Designing a minibinder against a bacterial tRNA hydroxylase

The surface this binder covers is mostly helical, a stretch of the bacterial enzyme tRNA-(Ms[2]io[6]A)-hydroxylase where small and hydrophobic side chains lie among charged ones. The binder is an 89-residue minibinder that meets it mainly with its second and third helices and the adjoining loops. Every structure and binding outcome here is computed, and none comes from a measurement.

The target sequence is MILHSATPPDWLDRILASFDEFLKDHASCEKKASGMALSIASHYPDRPALLNAMAELAVEELSHYREVIRLLTRRGMQPGPDLRDDYVKGLNRLIRQEPFYLLDRLLIAAIIERRGHERFGMIATALDPGPEQRFYASITLSEGRHFELFLNLAIDAHPQVDVQARLEALCASEAELLAAQPLAPKLH

The starting binder is MLTKDEIFERLSEYDEPAAETAELIKRYRDSADLDDEDDYLDFKRFMDEAIEYFRDFDELSDDDRDDVLDLLRELRDLFFEDFDFDDDF

Predicted starting complex, target first:
């Protein structure tokens, strides 16, 4: 699905100017993504396709975390504490109660992955040739696959719901939340 | 039979996901040392990832998705035919 706003070049300039701090935030984001996948898995043990998909995703997100840790340690850096993510918190406040809870969780996850696809792609394009550039190219593709995964899971779980209409509404809210975020060396 | 450049050109004529992926592939290839076995295997995995990304991509018609997949698979074959690691019999 198409996001309602593009990331401004100012964000990329800030990431590149403070890349070590961005790496710390990125590691935290990957760790949290693995936790989110495991949380969905633990809440829906009676949905085998969802359970298997979330378990596999959790492993993949931890492998990304491991790679960002390797980038940090190669640079002589340490991971930092998990930082507040008001963008993700704002999106999570939009999650409706049953019977739409799972739908909204999956769609919000899809939107976050699609924003990651855009932003990691911007980083991959801007970095000088090398292992960091190649890593960010690889996770750009992974984020795109994760968007499709979450969207397809949402459609499969709610076959009688206009999923596209809900995704569109959530994307409109995402654009407002993103525009409200301060310029900082953070993925969001 | 298409050349690598012709495949890149055709991918670049599609909408955003395919054109962006073609650019990512070009930059990956230019960055990697494909005489190094680890970089060669990493690039091969990257090409496989690109193909997987499009396999279930819903925003293309079935015909366009098939065309993008065919182009990516041919591109992968061309990249891995041109290196010493592909001279095995």
């Amino acid at each position: 699905m198409i996001l309602h706003s593009a990331t401004p070049p100012d964000w990329l300039d800030r990431i590149l100017a403070s890349f070590d701090e961005f790496l710390k935030d990125h590691a935290s984001c990957e760790k949290k993504a693995s936790g989110m996948a495991l949380s969905i898995a633990s809440h829906y043990p009676d949905r085998p396709a969802l359970l298997n998909a979330m378990a596999e995703l959790a492993v993949e997100e931890l492998s990304h975390y491991r790679e960002v840790i390797r980038l940090l340690t190669r640079r002589g850096m340490q991971p930092g504490p998990d930082l507040r993510d008001d963008y993700v918190k704002g999106l999570n406040r939009l999650i409706r109660q049953e019977p739409f809870y799972l739908l909204d969780r999956l769609l919000i996850a899809a939107i976050i992955e699609r924003r990651g696809h855009e932003r990691f792609g911007m980083i991959a394009t801007a970095l000088d040739p090398g292992p960091e550039q190649r890593f960010y190219a690889s996770i750009t593709l992974s984020e795109g696959r994760h968007f499709e995964l979450f969207l397809n899971l949402a459609i499969d779980a709610h076959p009688q719901v206009d999923v596209q209409a809900r995704l569109e509404a959530l994307c409109a809210s995402e654009a407002e939340l993103l525009a409200a975020q301060p310029l900082a060396p953070k993925l969001h | 039979m298409l050349t690598k450049d012709e495949i890149f050109e055709r991918l670049s004529e599609y909408d955003e996901p395919a054109a962006e992926t073609a650019e990512l592939i070009k930059r990956y290839r230019d960055s990697a040392d494909l005489d190094d076995e680890d970089d060669y295997l990493d690039f091969k995995r990257f090409m496989d990832e690109a193909i997987e990304y499009f396999r279930d991509f819903d925003e293309l018609s079935d015909d366009d998705r098939d065309d993008v997949l065919d182009l990516l698979r041919e591109l992968r074959d061309l990249f891995f035919e041109d290196f010493d690691f592909d001279d095995d019999f």

Each trial makes one or more swaps in the current lead, the best design so far, and is judged against it.

Trial 1 introduces A32E, and the predicted interaction weakens. The binder's Ala32 sits in a loop, just grazing the target's Arg134. A glutamate might seem a natural partner for that arginine, but the variant cannot be placed on the target with confidence, so there are no reliable contacts to explain the loss. The starting design remains the lead.

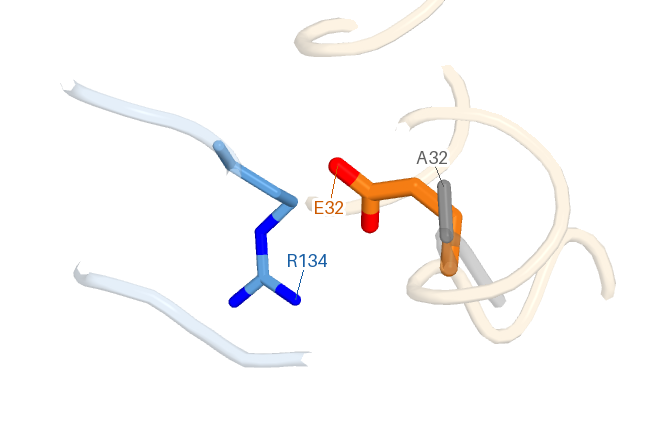
The A32E swap beside the target's Arg134, with the old side chain in gray, the new one in orange and target residues in blue. Here and below, any dashes link polar atoms that lie close in one sampled model; only those that persist from model to model count as bonds in the text.

In trial 2, D58S is predicted to improve binding by a wide margin. The binder's Asp58, in the loop after helix 3, holds a negative charge close to the target's Glu148. Serine is neutral and hydrogen bonds to that glutamate through both its side chain and its backbone, so a likely repulsion becomes an attraction. Next door, the binder's Glu59 settles against the target's Ile2, though it also comes near Glu148. This variant becomes the current lead.

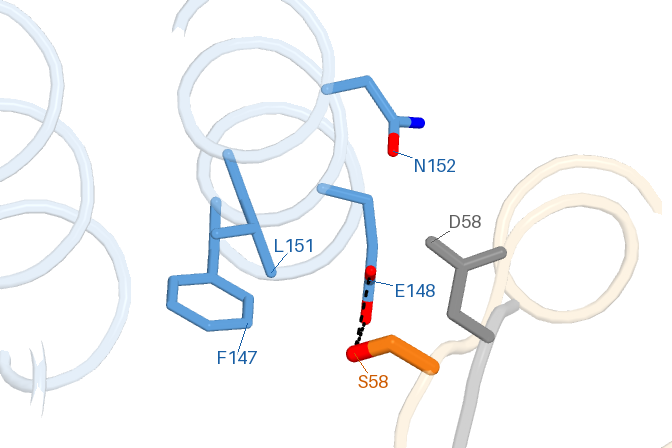
The D58S swap with the target's Phe147, Glu148, Leu151 and Asn152.

If the binder is edited by A50I, as in trial 3, it is expected to bind far less strongly. Ala50 on binder helix 3 only brushes the target's Leu141, while isoleucine presses against it. Extra hydrophobic contact often helps, but here a bulky, branched side chain may crowd a spot where the helices need to lie close. Alanine stays.

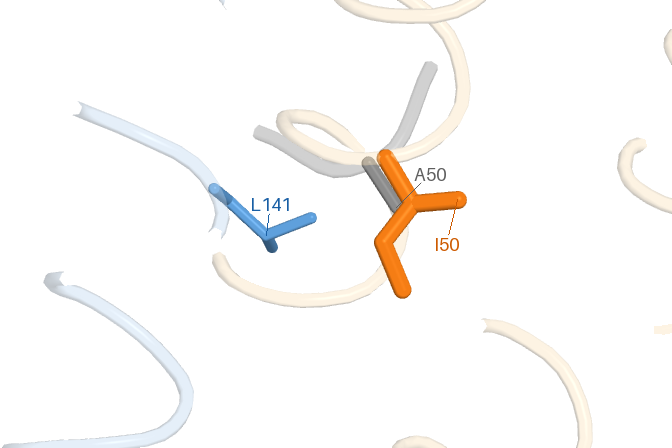
The A50I swap next to the target's Leu141.

Trial 4 tries R27L, and the binder is predicted to be tighter than the current lead. Arg27 on binder helix 2 hydrogen bonds to the target backbone at Ala124, Thr125 and Leu127. Leucine gives up those bonds and keeps only a contact with the target's Gln133. Elsewhere, however, the binder's Ser31 gains contacts with the target's Gly130 and Arg134, and the binder's Asp39 forms a salt bridge to that arginine. The shorter side chain may let this region seat better. R27L is carried forward.

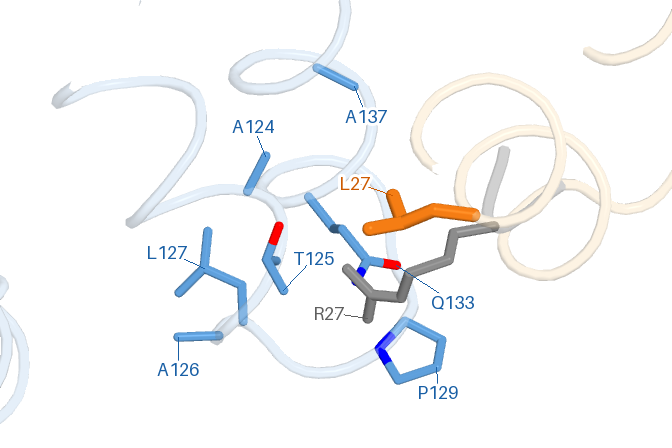
The R27L swap with the target's Ala124, Thr125, Leu127 and Gln133.

Trial 5 combines Y28F, E37R and S58D, and in predicted binding the variant is badly impaired. On the binder, Phe28 leans on the target's Arg134 as tyrosine does, and position 37 has no lasting contact either way. Asp58 loses the hydrogen bonds to the target's Glu148 and restores the like-charge pairing, while salt bridges to the target's Arg134 and Arg145 disappear. Trial 2 makes the aspartate the main suspect, though the swaps are not separated here. None is kept.

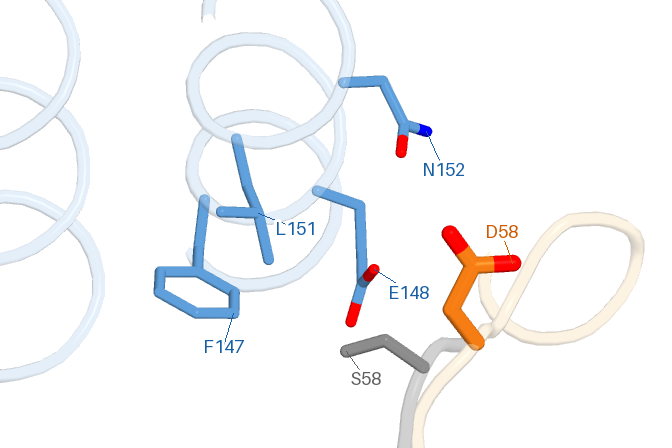
The S58D swap with the target's Phe147, Glu148, Leu151 and Asn152.

Once E52R is introduced in trial 6, the modelled interaction stays about the same. Glu52 on binder helix 3 makes only glancing contact with the target's Arg145. Arginine lies along that side chain but brings a like charge with it, and the two effects may cancel. The lead keeps Glu52.

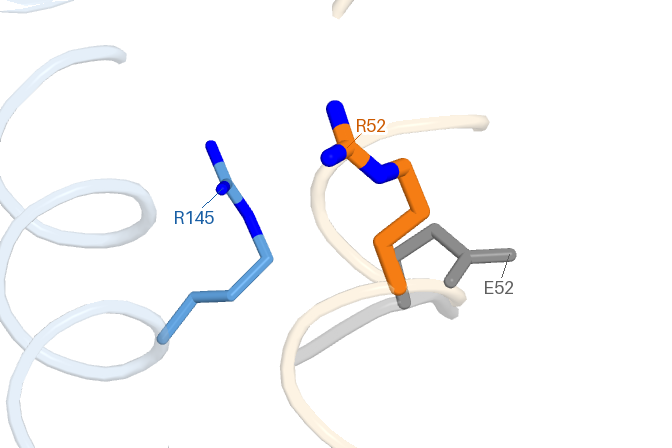
The E52R swap beside the target's Arg145.

Y53N, in trial 7, is predicted to impair binding severely. The ring of Tyr53 on binder helix 3 rests against the target's His117, Leu141 and Gly144. Asparagine instead hydrogen bonds to the target's Arg145 and the backbone of Leu141. Glycine leaves room on a helix surface for a flat ring, and these new polar contacts apparently cannot replace that fit. Tyrosine stays.

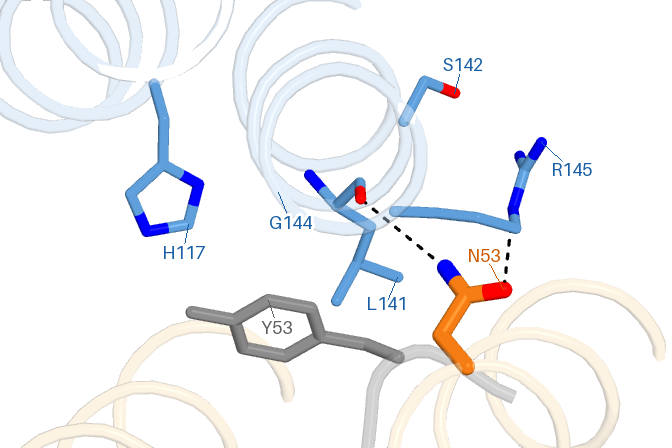
The Y53N swap with the target's His117, Leu141, Gly144 and Arg145.

With E16P, E20Q and D35S together in trial 8, the binder is predicted to hold the target more strongly. Gln20 on binder helix 2 hydrogen bonds to the target's His117, which Glu20 scarcely reaches. Binder loop positions 16 and 35 have no steady contact before or after, and a few contacts elsewhere lapse, including that of the binder's Leu27 with the target's Gln133. The new bond, a stiffer proline loop or reduced negative charge could each contribute, so the credit belongs to the set. All three enter the current lead.

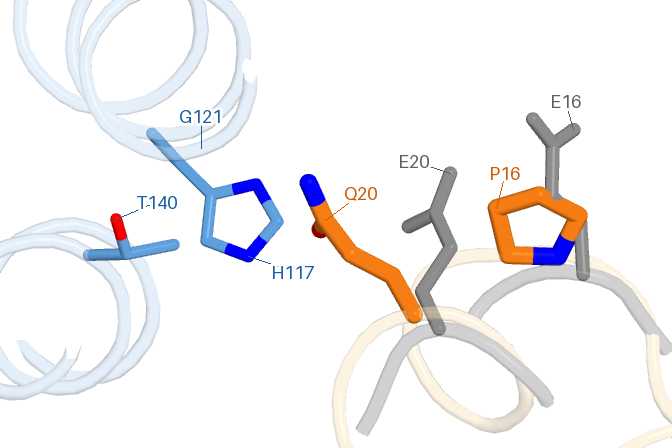
The E20Q and E16P swaps with the target's His117, Gly121 and Thr140.

Trial 9 makes D56S, and computed binding is about on par with the current lead. At the end of binder helix 3, aspartate and serine both just skim the target's Glu148 and Asn152. The same substitution matters greatly at binder position 58, but here serine finds no hydrogen bond and the charge is presumably too peripheral to cost much. The swap is dropped.

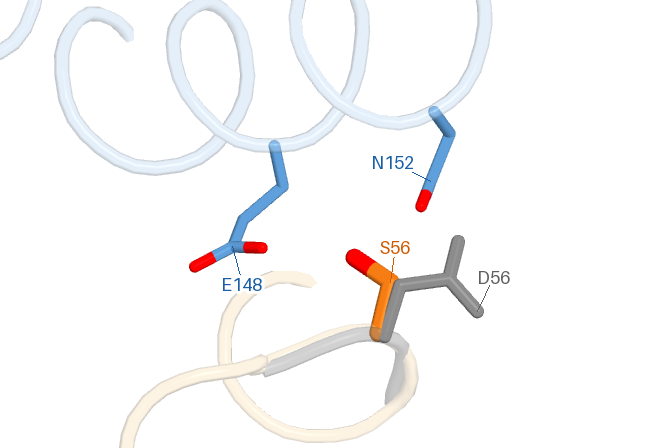
The D56S swap near the target's Glu148 and Asn152.

Trial 10 brings E59N, and predicted binding is impaired. In the current lead, the binder's loop residue Glu59 lies against the target's Ile2 and forms a salt bridge with its Arg114. The shorter, neutral asparagine loses both and only grazes the target's Met1. Those contacts seem to be worth more than relief from the nearby charge of the target's Glu148, and Glu59 stays.

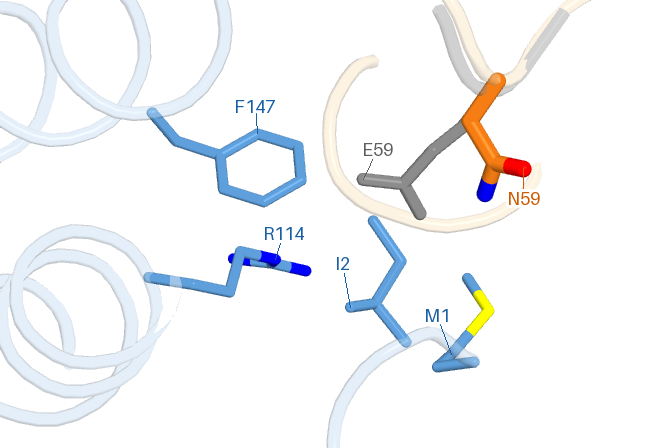
The E59N swap with the target's Met1, Ile2, Arg114 and Phe147.

Once E49D, E52A and Y53E are introduced in trial 11, the computed interaction weakens sharply. All three lie on binder helix 3. Asp49 retains only a faint contact with the target's Leu141, and Ala52 gives up most of the contact Glu52 now makes with the target's Arg145. Glu53 preserves the tyrosine's present hydrogen bond to the target's His117 but loses its packing against His117, Gly144 and Arg145. Losing the ring fits trial 7, although the other swaps may share the blame. The lead is unchanged.

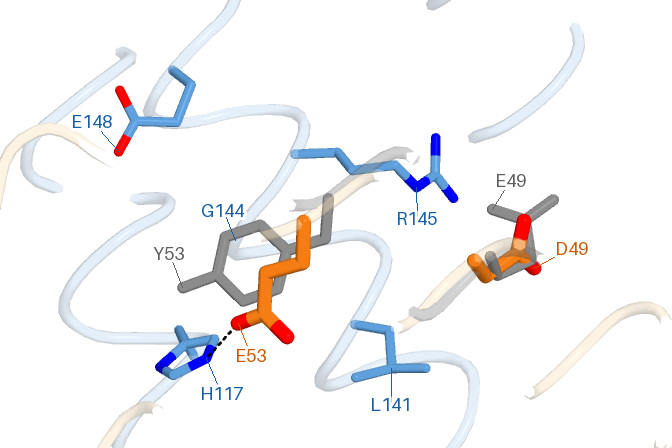
The Y53E and E49D swaps with the target's His117, Leu141, Gly144 and Arg145.

In trial 12, Y53W is expected to impair binding greatly. Tryptophan covers the same target residues as the binder's Tyr53 and adds Leu141, but trades the hydrogen bond to His117 for one to the backbone of Gly144. The contacts alone do not explain so large a drop. Taken with the other swaps here, it suggests a site that suits tyrosine's particular size and shape, and Tyr53 is retained.

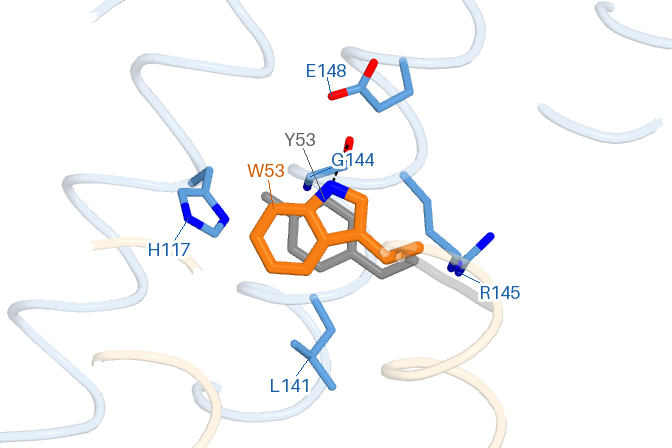
The Y53W swap with the target's His117, Leu141, Gly144 and Arg145.

If the binder takes Y28T, A32D and S58N, as in trial 13, it is expected to bind much less strongly. Locally, each new binder residue looks reasonable: Thr28 hydrogen bonds to the target's Gln133, Asp32 forms a salt bridge with its Arg134, and Asn58 keeps the bonds to its Glu148. Yet the binder's Gln20, Leu24 and Ser31 lose contacts with the target's His117, Ala137 and Arg134, respectively. Helix 2 may have shifted, though no single swap can be blamed. All three are discarded.

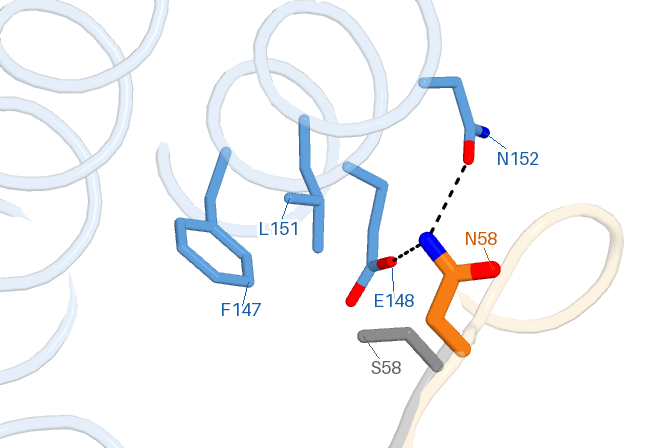
The S58N swap with the target's Phe147, Glu148, Leu151 and Asn152.

Trial 14 combines E23S, Y28N and A50V, and the binder is modelled as far looser than the current lead. On the binder, Ser23 loses a faint contact with the target's Thr125, Asn28 leaves the target's Arg134 to hydrogen bond with Gln133, and Val50 pushes up against the target's Leu141. The binder's Gln20 and Leu24 again lose their contacts with His117 and Ala137. Crowding at position 50 would echo trial 3, and losing the ring at 28 would echo trial 13, but neither is isolated. The lead stands.

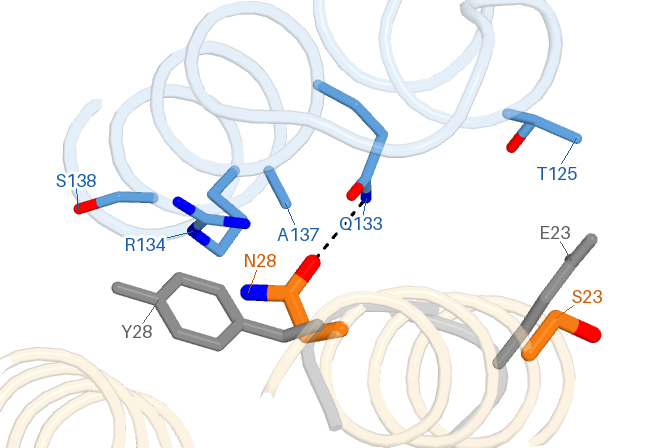
The Y28N and E23S swaps with the target's Thr125, Gln133, Arg134 and Ala137.

Trial 15 tests Y28F alone, and predicted binding is essentially unchanged. Phenylalanine on binder helix 2 rests against the target's Arg134 just as tyrosine does, so the hydroxyl appears dispensable. This also strengthens the case against Asp58 in trial 5. The lead keeps Tyr28.

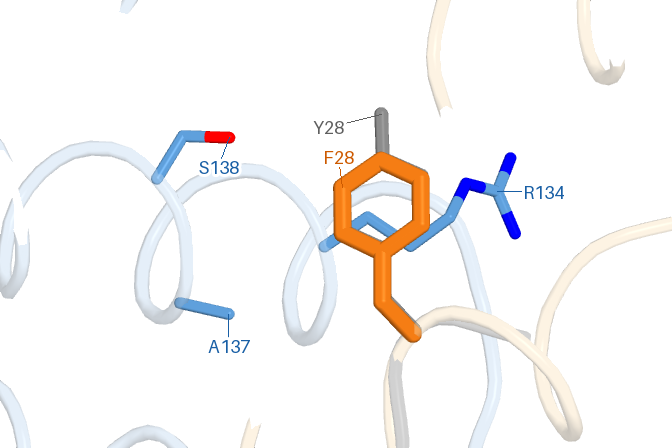
The Y28F swap with the target's Arg134, Ala137 and Ser138.

Once L24F, E49P and F57W are introduced in trial 16, the predicted interaction weakens drastically. In the lead, the binder's Leu24 nestles against the target's Ala137 and Thr140, its Glu49 lightly meets Leu141 and Arg145, and its Phe57 skims Glu148. The variant has no dependable modelled position on the target. Larger rings could crowd the interface and proline could disrupt helix 3, but these remain guesses. None of the swaps is kept.

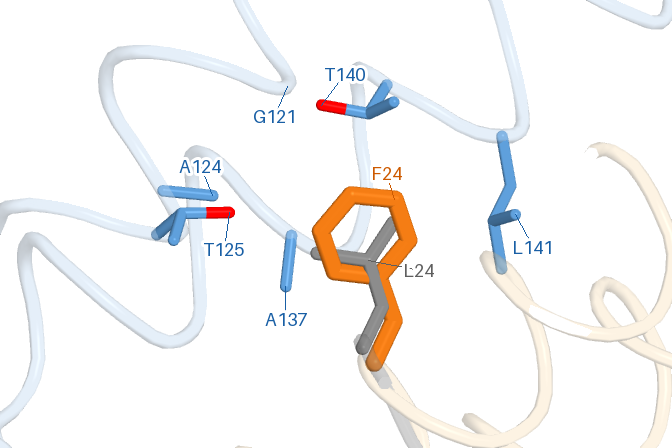
The L24F swap with the target's Ala124, Ala137, Thr140 and Leu141.

The best design is therefore the lead from trial 8, carrying E16P, E20Q, R27L, D35S and D58S. It is predicted to bind far better than the starting binder, with a confidently modelled interface.

Its sequence is MLTKDEIFERLSEYDPPAAQTAELIKLYRDSADLSDEDDYLDFKRFMDEAIEYFRDFSELSDDDRDDVLDLLRELRDLFFEDFDFDDDF

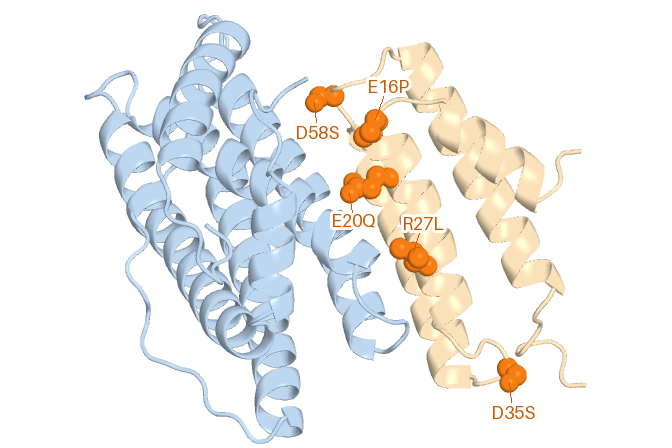
The final complex, with the target in pale blue, the binder in pale orange and side chains that differ from the start as orange spheres.

Against this target, the predictions favor a small, neutral hydrogen bond donor at binder position 58, facing the target's Glu148, and a glutamate at 59 to reach its Arg114 and Ile2. They favor tyrosine at 53, lying over the target's Gly144 and bonding to His117, which the binder's Gln20 also engages. Position 28 accepts either tyrosine or phenylalanine against the target's Arg134, and leucine is preferred to arginine at 27. The binder's Leu24 and Phe46 cover the hydrophobic patch around the target's Ala137, and Ser31 bonds to its Gly130 and Arg134, though none of these three is tested alone. Binder positions 52 and 56 tolerate the single swaps tried.

The predictions disfavor aspartate at 58, glutamate at 32, added bulk at 50, and both smaller and larger replacements for Tyr53. Throughout, an extra hydrogen bond or hydrophobic contact is a poor guide unless the rest of the interface still fits.